Fitting an antibody to the DRBM domain of bovine protein kinase activator A

The target was the DRBM domain of interferon-inducible double-stranded RNA-dependent protein kinase activator A from Bos taurus: TPIQVLHEYGMKTKNIPVYECERSDVQIHVPTFTFRVTVGDITCTGEGTSKKLAKHRAAEAAINILKA

The starting binder was an antibody Fv, made of a heavy and a light variable domain: VH: EVQLVESGGGLVQPGGSLRLSCAASGFTLRRHDMNWVRQAPGKGLEWVGEIMNSRNRSTTHYAESVKGRFTISRDDSKNSLYLQMNSLKTEDTAVYYCAREAGYYYYDGGDDSGFDPWGQGTTVTVSS VL: DIVMTQTPLSLSVTPGQPASISCKSSQSLVHEYGDTYLNWVLQKPGQSPQRLIYELSNRASGVPDRFSGSGSGTDFTLKISRVEAEDVGVYYCMQDMQLPTFGQGTKLEIK

Computed backbone of the complex, before any changes:
């Protein structure tokens, strides 16, 4: 999973990923979370209907930057 | 040993208020999203609400059945979680559990999920 | 809210025999990264709930391998290959795709 991959990278580089919720808007039918992940100098966001989904998307964005 | 212990339950009249506490030991509450879940007598489990960890400004979310009446707070310096219940109704009668959300947003042990651990519960009775 | 429906609500099993509990969700619990937001919780008589299975099929620490979880996006099954006396209690499915909701529970008893 993106979260696990980013964690393993962070352990190797001693830059443990930190996830912070930038926005949560929970409605009756469509909850929305925005999470920001910070890994070293890289900061990315992700959005989703659950906290875990938003974190996965944030982690994936960070992984894509790290691969580039 | 990782443990959660609830307290503060009791008998109250409809319209009354009660404050529950949940003391954590064996782990640092500050890093975790925490939840309250209740169980009415002879019934199943019902999620009540959550409070996110302190880095997320302790943001709270509530079940519709309690929104506006219940407030969750945390005091990370005391490793404790609280549930303030106002305008209590007879249907709020239940055993109230606190539970730690596994797989919190700080990665600290993989892609774990669900609630672990659960406390032992405290009983709230709302009766005339 | 996502509605979780369990069947059966009560189950009586001879020791050593298999047991199967079904849970259906009103919406898919699978996201684009392949995780399934379905958990199983056990409440033994007189005890608080405890985590049994998380993310569809992962056994919590200390849970015997006779317990297994499986399913699709909306249809889920908890299986116990050989029921033991210590397995009695009420089993709940729970989704955490959105705000958490629980099934009604399935009470497992020994014949």
């Amino acid at each position: 999973t993106p979260i696990q991959v980013l964690h393993e990278y962070g352990m190797k580089t001693k830059n443990i990923p930190v996830y912070e919720c930038e926005r949560s808007d929970v409605q009756i039918h469509v909850p929305t979370f925005t999470f920001r992940v910070t890994v070293g100098d890289i900061t990315c966001t992700g959005e989703g209907t659950s906290k875990k989904l938003a974190k996965h998307r944030a982690a994936e964005a960070a992984i894509n930057i790290l691969k580039a | 040993e990782v443990q959660l212990v609830e307290s503060g339950g009791g008998l109250v009249q409809p319209g009354g208020s009660l404050r529950l506490s949940c003391a954590a030991s064996g782990f640092t509450l500050r890093r975790h999203d925490m939840n309250w879940v209740r169980q009415a007598p002879g019934k199943g489990l019902e999620w009540v609400g959550e409070i996110m960890n302190s880095r997320n400004r302790s943001t709270t979310h509530y079940a519709e059945s309690v929104k506006g009446r219940f407030t969750i707070s945390r005091d990370d310096s005391k490793n404790s979680l609280y549930l303030q219940m106002n305008s209590l109704k007879t249907e709020d009668t239940a055993v109230y559990y606190c539970a730690r959300e596994a797989g919190y947003y700080y990665y600290d042990g993989g892609d774990d999920s669900g609630f672990d651990p659960w406390g032992q519960g405290t009983t709230v009775t709302v009766s005339s | 809210d996502i509605v979780m429906t369990q069947t059966p609500l009560s189950l009586s099993v001879t020791p050593g025999q298999p047991a199967s509990i079904s849970c259906k969700s009103s919406q898919s619990l699978v996201h684009e990264y392949g995780d399934t937001y379905l958990n199983w919780v056990l409440q033994k008589p007189g005890q608080s709930p405890q985590r049994l299975i998380y993310e569809l099929s992962n056994r919590a620490s200390g849970v015997p391998d006779r317990f297994s979880g499986s399913g699709s996006g909306t249809d889920f099954t908890l299986k116990i290959s050989r029921v033991e006396a210590e397995d009695v209690g009420v089993y709940y499915c729970m989704q955490d795709m959105q705000l958490p909701t629980f099934g009604q529970g399935t009470k497992l008893e020994i014949k």

The site spanned two kinds of surface. The target's helices presented Ile3, His7 and a basic stretch from Lys51 to Arg57, while its strands presented Val18, Cys21 and Phe35. Residues are numbered sequentially along each chain, without an antibody numbering scheme. Every structure and binding effect here came from a computer model, and none was measured.

Round 1 paired heavy-chain Y105W with light-chain Y33N, and predicted affinity was lower than for the starting design. Heavy-chain Tyr105 had rested against the target's Phe35 and Lys55. Light-chain Tyr33, in CDR-L1, had lain across target Pro2, Leu53, His56 and Arg57 while hydrogen bonding to Glu60. Asparagine is probably too small to cover that surface, but the mutant could not be placed reliably, and the bulkier tryptophan may have shared the blame.

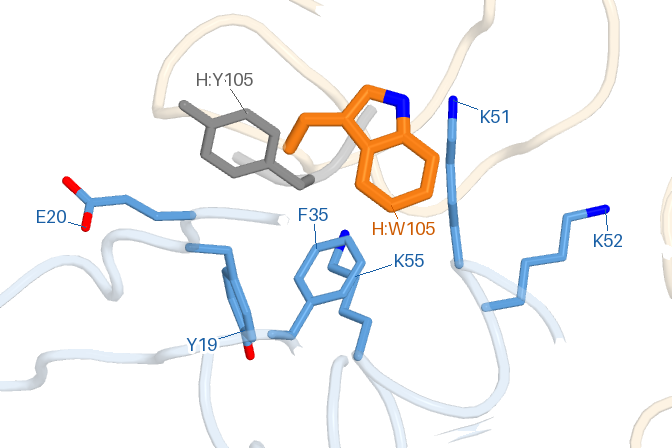
Heavy-chain Y105W, with the old side chain in gray, the new one in orange, and target residues including Phe35, Lys51 and Lys55 in blue. In every panel, a dashed line is a polar contact in that particular model; the text follows the consensus of the predictions, so the two can differ.

Round 2 tried heavy-chain Y107F alone, and the predicted effect was neutral. Both rings sat against the target's His7, suggesting that the hydroxyl at this CDR-H3 position contributed little. The starting design remained the current lead.

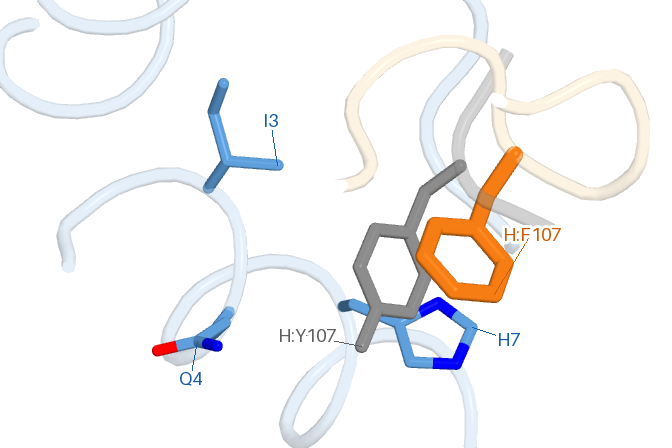
Heavy-chain Y107F beside the target's Ile3, Gln4 and His7.

Round 3 combined heavy-chain E101Q, Y106W, Y107H and D111Q, all in CDR-H3, and came out about level in the prediction. Glu101 had formed a salt bridge with target Lys51, Tyr107 had touched target His7, and Asp111 had hydrogen bonded to target Thr1, while Tyr106 had no regular partner. Giving up a salt bridge might have been expected to hurt, and without a dependable structure for the mutant, the tie went unexplained. None of the mutations was kept.

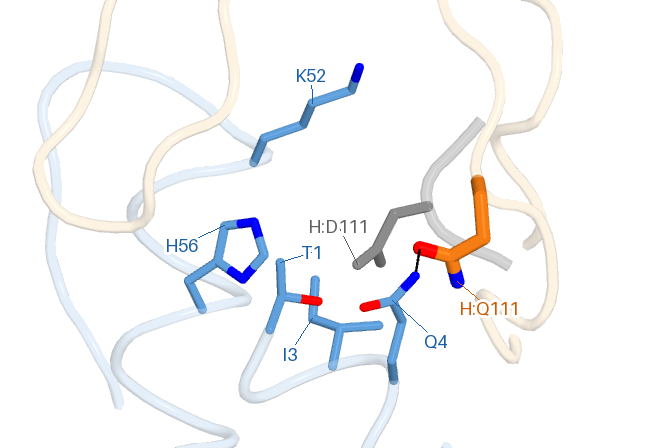
Heavy-chain D111Q with target residues including Thr1, Gln4 and Lys52.

In round 4, heavy-chain N56D and G109Y gave higher predicted affinity. In CDR-H2, Asp56 kept the asparagine's hydrogen bond to the backbone of target Cys21 but no longer leaned on target Glu20. In CDR-H3, Tyr109 put a ring against target His7, where glycine had offered no side chain. Its neighbor Asp108 also gained contacts with the target's Ile3 and Tyr19 and a salt bridge to Lys55. The added ring and an extra negative charge near a basic site were both plausible contributors, though neither was tested alone. This variant became the current lead.

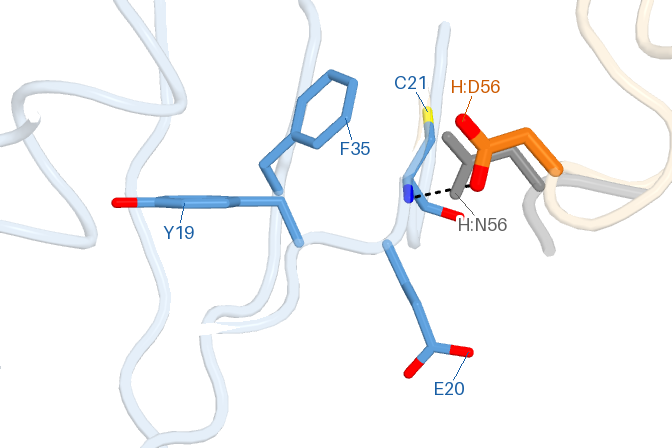
Heavy-chain N56D next to the target's Tyr19, Glu20, Cys21 and Phe35.

Round 5 introduced heavy-chain E50R with light-chain D35N and L99F, and came out far behind in the prediction. Heavy-chain Glu50 had been salt bridged to target Lys51, light-chain Asp35 had hydrogen bonded to target His56, and light-chain Leu99 had touched target Val26 and Pro31. No trustworthy arrangement emerged for the mutant. The charge reversal was the likeliest culprit, since arginine would repel the lysine that glutamate had attracted, but the other mutations could not be cleared. All were dropped.

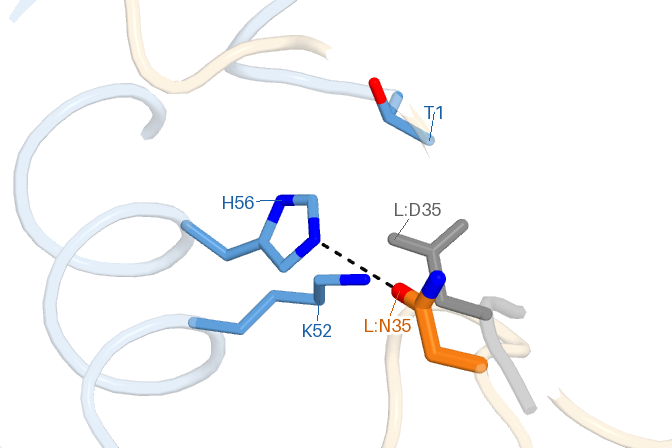
Light-chain D35N near the target's Thr1, Lys52 and His56.

Light-chain D96Q, in round 6, left predicted affinity about the same. This CDR-L3 residue only grazed target Ser50 in either form, so its charge seemed to matter little. New light-chain contacts with the target's His29 and Val30 brought no clear benefit, and the current lead stood.

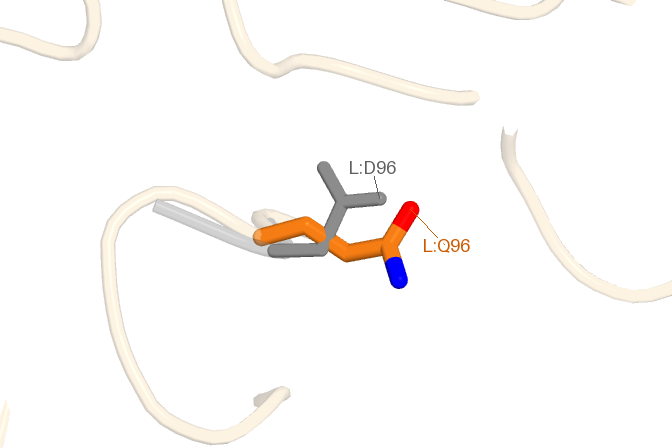
Light-chain D96Q, with no target residue near enough to appear.

Round 7 put heavy-chain R57M together with light-chain Y33N, and the predicted effect was strongly negative. Heavy-chain Arg57 had hydrogen bonded to the backbone of target Cys21 and Glu22, a job that a methionine side chain cannot take over. Light-chain Tyr33 again gave up the ring that had covered the helical face around target Leu53, and again the binding mode was uncertain. Both discarded variants with Y33N pointed to the value of that tyrosine, although neither isolated it.

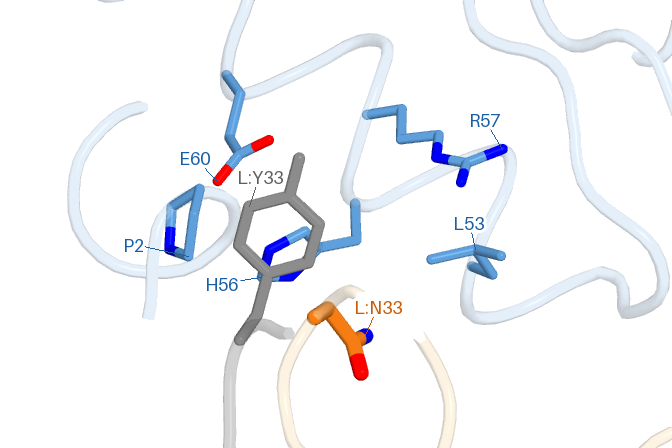
Light-chain Y33N among the target's Pro2, Leu53, His56, Arg57 and Glu60.

Round 8 tested heavy-chain S54E and G110Y, with essentially no change in predicted affinity. Position 54 made no lasting contact as serine or glutamate. Gly110 had used its backbone to hydrogen bond with target Gln4, whereas the tyrosine found no stable partner. Nearby gains and losses may have canceled out, and the pair was not adopted in this round.

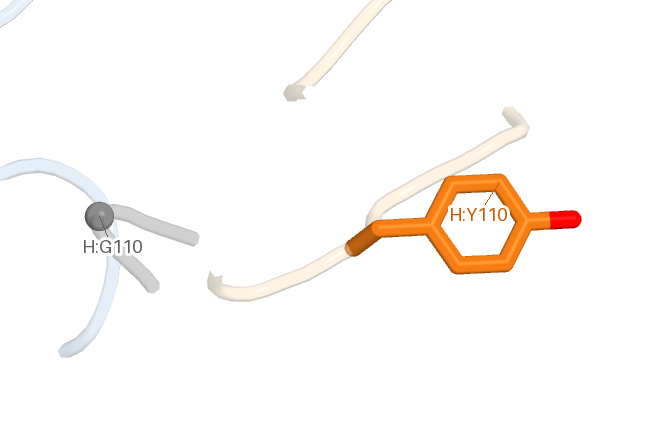
Heavy-chain G110Y, with the old binder overlaid on the new pose and no target residue within drawing range.

Round 9 made heavy-chain Y109W with light-chain D35L and D96P, and tied with the current lead in the prediction. Heavy-chain Trp109 stayed against target His7 and added a hydrogen bond to it. Light-chain Leu35 still touched target His56 but lost the aspartate's hydrogen bond, and light-chain Pro96 lost a marginal contact with target Ser50. One bond may have offset the other, or neither may have mattered much. The mutations were left behind.

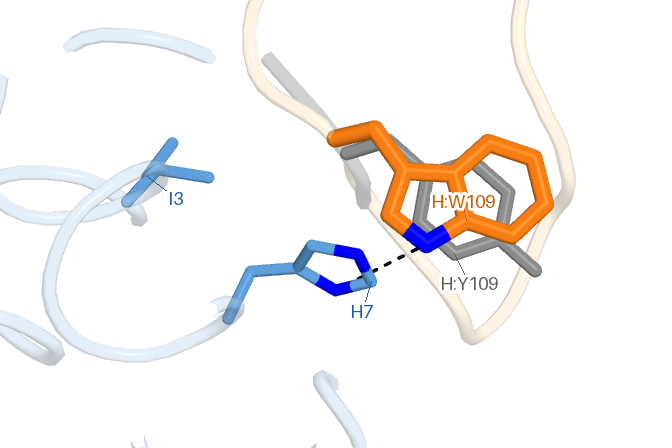
Heavy-chain Y109W alongside the target's Ile3 and His7.

With heavy-chain D56M and Y107V in round 10, predicted affinity was much lower. Asp56 had bonded to the backbone of target Cys21, and Tyr107 by then lay against target Ile16 and Val18. An exposed strand backbone suits a short polar side chain, so the longer, nonpolar methionine probably fitted poorly. Valine might also have lost packing or disturbed CDR-H3, but the modelled complex was too uncertain to tell. The current lead was unchanged.

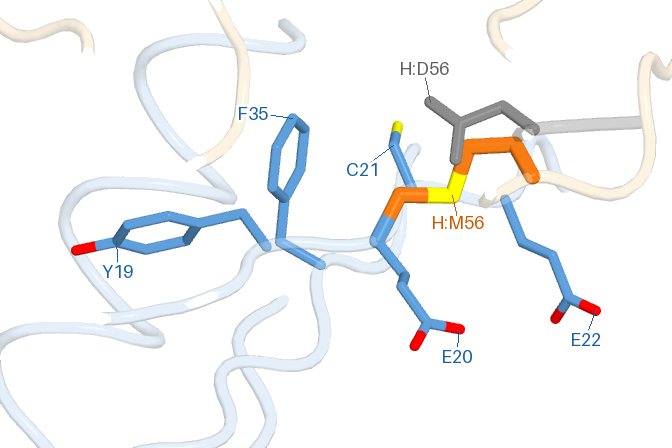
Heavy-chain D56M with the target's Tyr19 through Glu22 and Phe35.

Round 11 brought heavy-chain G103Y with light-chain H31D and M97R, and came out ahead in the prediction. Light-chain Met97 had only brushed target Thr49 and Ser50, whereas arginine made both side-chain and backbone hydrogen bonds with Thr49. Light-chain Asp31 kept the contact with target Leu53 but lost the one with His56, and heavy-chain Tyr103 just reached target Lys55, where glycine had made no contact. The new bonds were the most visible gain, though the credit could not be divided. All three mutations entered the current lead, despite some lost contacts elsewhere in CDR-H3.

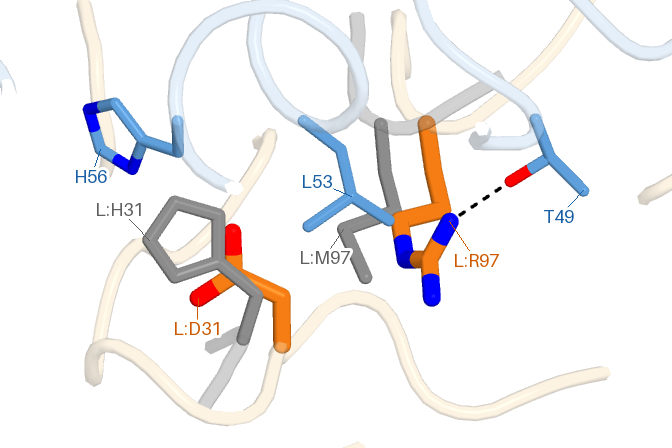
Light-chain M97R and H31D with the target's Thr49, Leu53 and His56.

Round 12 combined heavy-chain S54E and G110Y with light-chain D35E and L99T, and the predicted effect was positive. Light-chain Asp35 had by then been only skimming target Lys52 and His56. Glutamate, one carbon longer, settled against both, forming a salt bridge to the lysine and a hydrogen bond to the histidine. Light-chain Thr99 kept little of the leucine's contact with target Pro31, and heavy-chain Glu54 and Tyr110 again had no consistent partners. Elsewhere, the heavy chain gained packing against target Glu20, Ile28 and Phe35. The longer acid offered an appealing but unproven explanation, and all four mutations were carried forward.

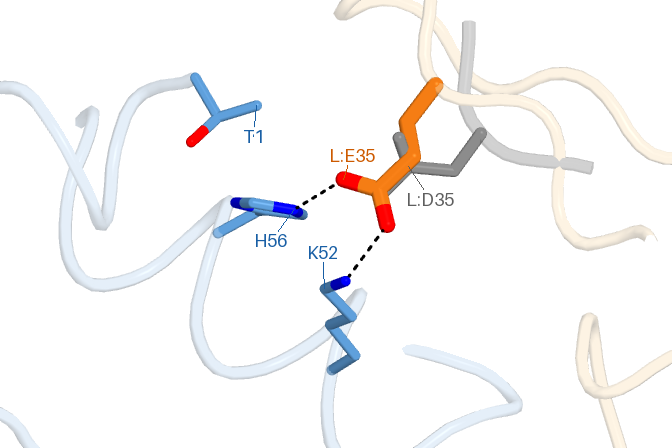
Light-chain D35E near the target's Thr1, Lys52 and His56.

In round 13, heavy-chain M52L, D56S and the reversion Y110G came out behind in the prediction. Met52 had spanned the target's Cys21, Phe35 and Lys51, but the shorter, branched leucine reached only Cys21. Ser56 preserved the bond to the target backbone yet also lost touch with Phe35, while position 110 stayed unengaged. Thinner CDR-H2 packing on the strands seemed the best explanation, apparently outweighing new contacts from other loops. The variant was set aside.

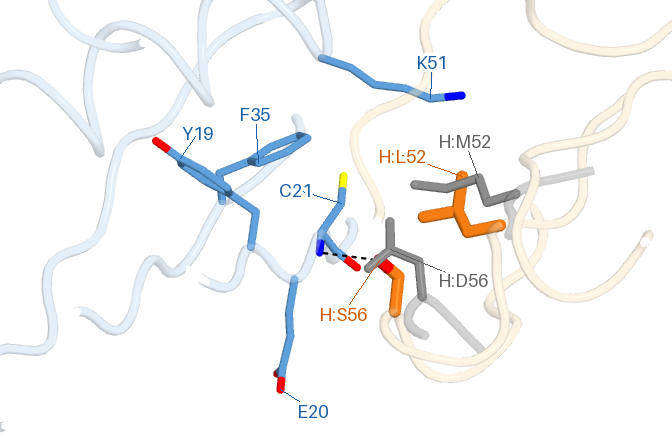
Heavy-chain D56S and M52L with target residues including Cys21, Phe35 and Lys51.

Round 14 tried heavy-chain Y103Q with light-chain E35D and R97A, and predicted affinity held about steady. Heavy-chain Gln103 lost only a faint contact with target Lys55. Light-chain Asp35 packed less but this time kept both polar links to target Lys52 and His56, so the glutamate's length was not essential. Light-chain Ala97 retained the backbone hydrogen bond with target Thr49. It lost the side-chain bond but also removed a positive charge close to target Arg57, possibly an even trade. The current lead stayed in place.

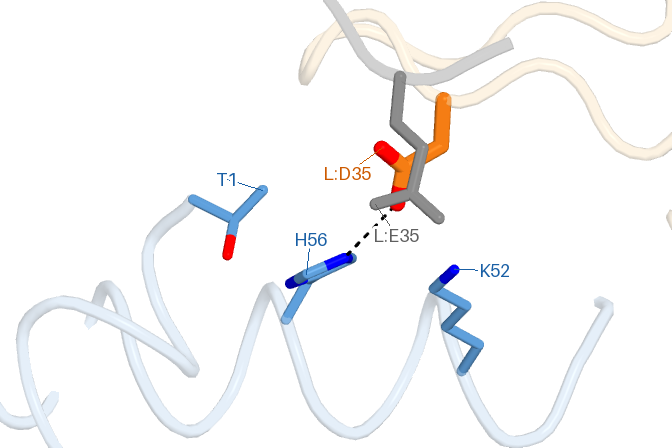
Light-chain E35D near the target's Thr1, Lys52 and His56.

Round 15 made the single mutation heavy-chain Y107D, and predicted affinity was higher. The tyrosine had been making only glancing contact with target His7, and the aspartate had no stable contact at all. The gains appeared elsewhere, as heavy-chain Tyr105 met target Ile3 and hydrogen bonded to His7, and heavy-chain His61 packed against target Ser24. Replacing an underused ring with a small charged group may have let CDR-H3 settle differently. The result also hinted that D56M, more than the missing ring, had caused the drop in round 10. The mutation was kept.

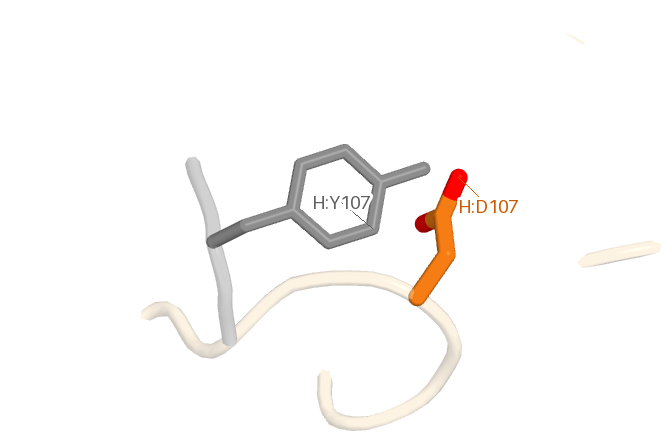
Heavy-chain Y107D, with the old binder superimposed on the new pose and no target residue close enough to show.

That variant was the best overall, far ahead of the starting design in the prediction, although its modelled interface was only moderately confident. It carried heavy-chain S54E, N56D, G103Y, Y107D, G109Y and G110Y, plus light-chain H31D, D35E, M97R and L99T.

Its sequence was: VH: EVQLVESGGGLVQPGGSLRLSCAASGFTLRRHDMNWVRQAPGKGLEWVGEIMNERDRSTTHYAESVKGRFTISRDDSKNSLYLQMNSLKTEDTAVYYCAREAYYYYDDYYDDSGFDPWGQGTTVTVSS VL: DIVMTQTPLSLSVTPGQPASISCKSSQSLVDEYGETYLNWVLQKPGQSPQRLIYELSNRASGVPDRFSGSGSGTDFTLKISRVEAEDVGVYYCMQDRQTPTFGQGTKLEIK

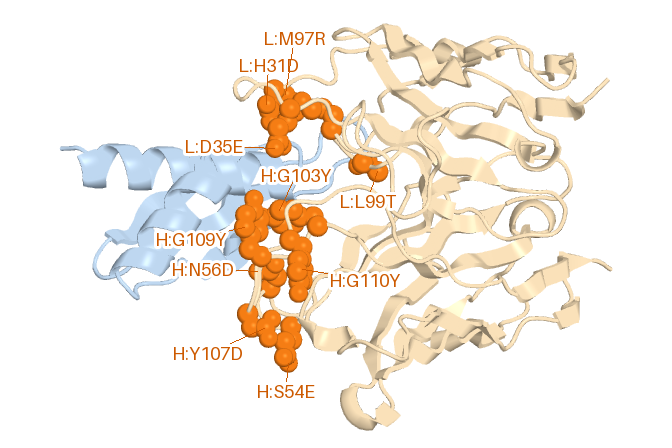
The whole final complex, with the target in pale blue, the binder in pale orange, and side chains that differ from the start as orange spheres.

Against this target, the predictions favored acidic side chains facing the basic helix. Heavy-chain Asp33, Glu50 and Glu101 paired with target Lys51, heavy-chain Asp111 and light-chain Glu35 with target Lys52, and light-chain Glu32 with target Arg57. Not every acid appeared essential, since variants lacking one at heavy-chain 101, heavy-chain 111 or light-chain 35 held level. Aromatic rings covered the rest of the helical surface, with light-chain Tyr33 around target Leu53 and Glu60, and heavy-chain Tyr105 and Tyr109 at target Ile3 and His7. Heavy-chain 107 did better as aspartate, the only gain traced to a single mutation.

Along the strands, the predictions favored a long, flexible methionine at heavy-chain 52 and a short polar residue, preferably aspartate, at heavy-chain 56, with heavy-chain Arg57 also bonding to the backbone of target Cys21. Light-chain 97 held target Thr49 through a backbone bond as either arginine or alanine. The changes to avoid, each inferred from mutations made in groups, were a positive charge facing target Lys51, a small residue in place of light-chain Tyr33, nonpolar side chains at heavy-chain 56 or 57, and shorter CDR-H2 side chains that gave up contact with target Phe35.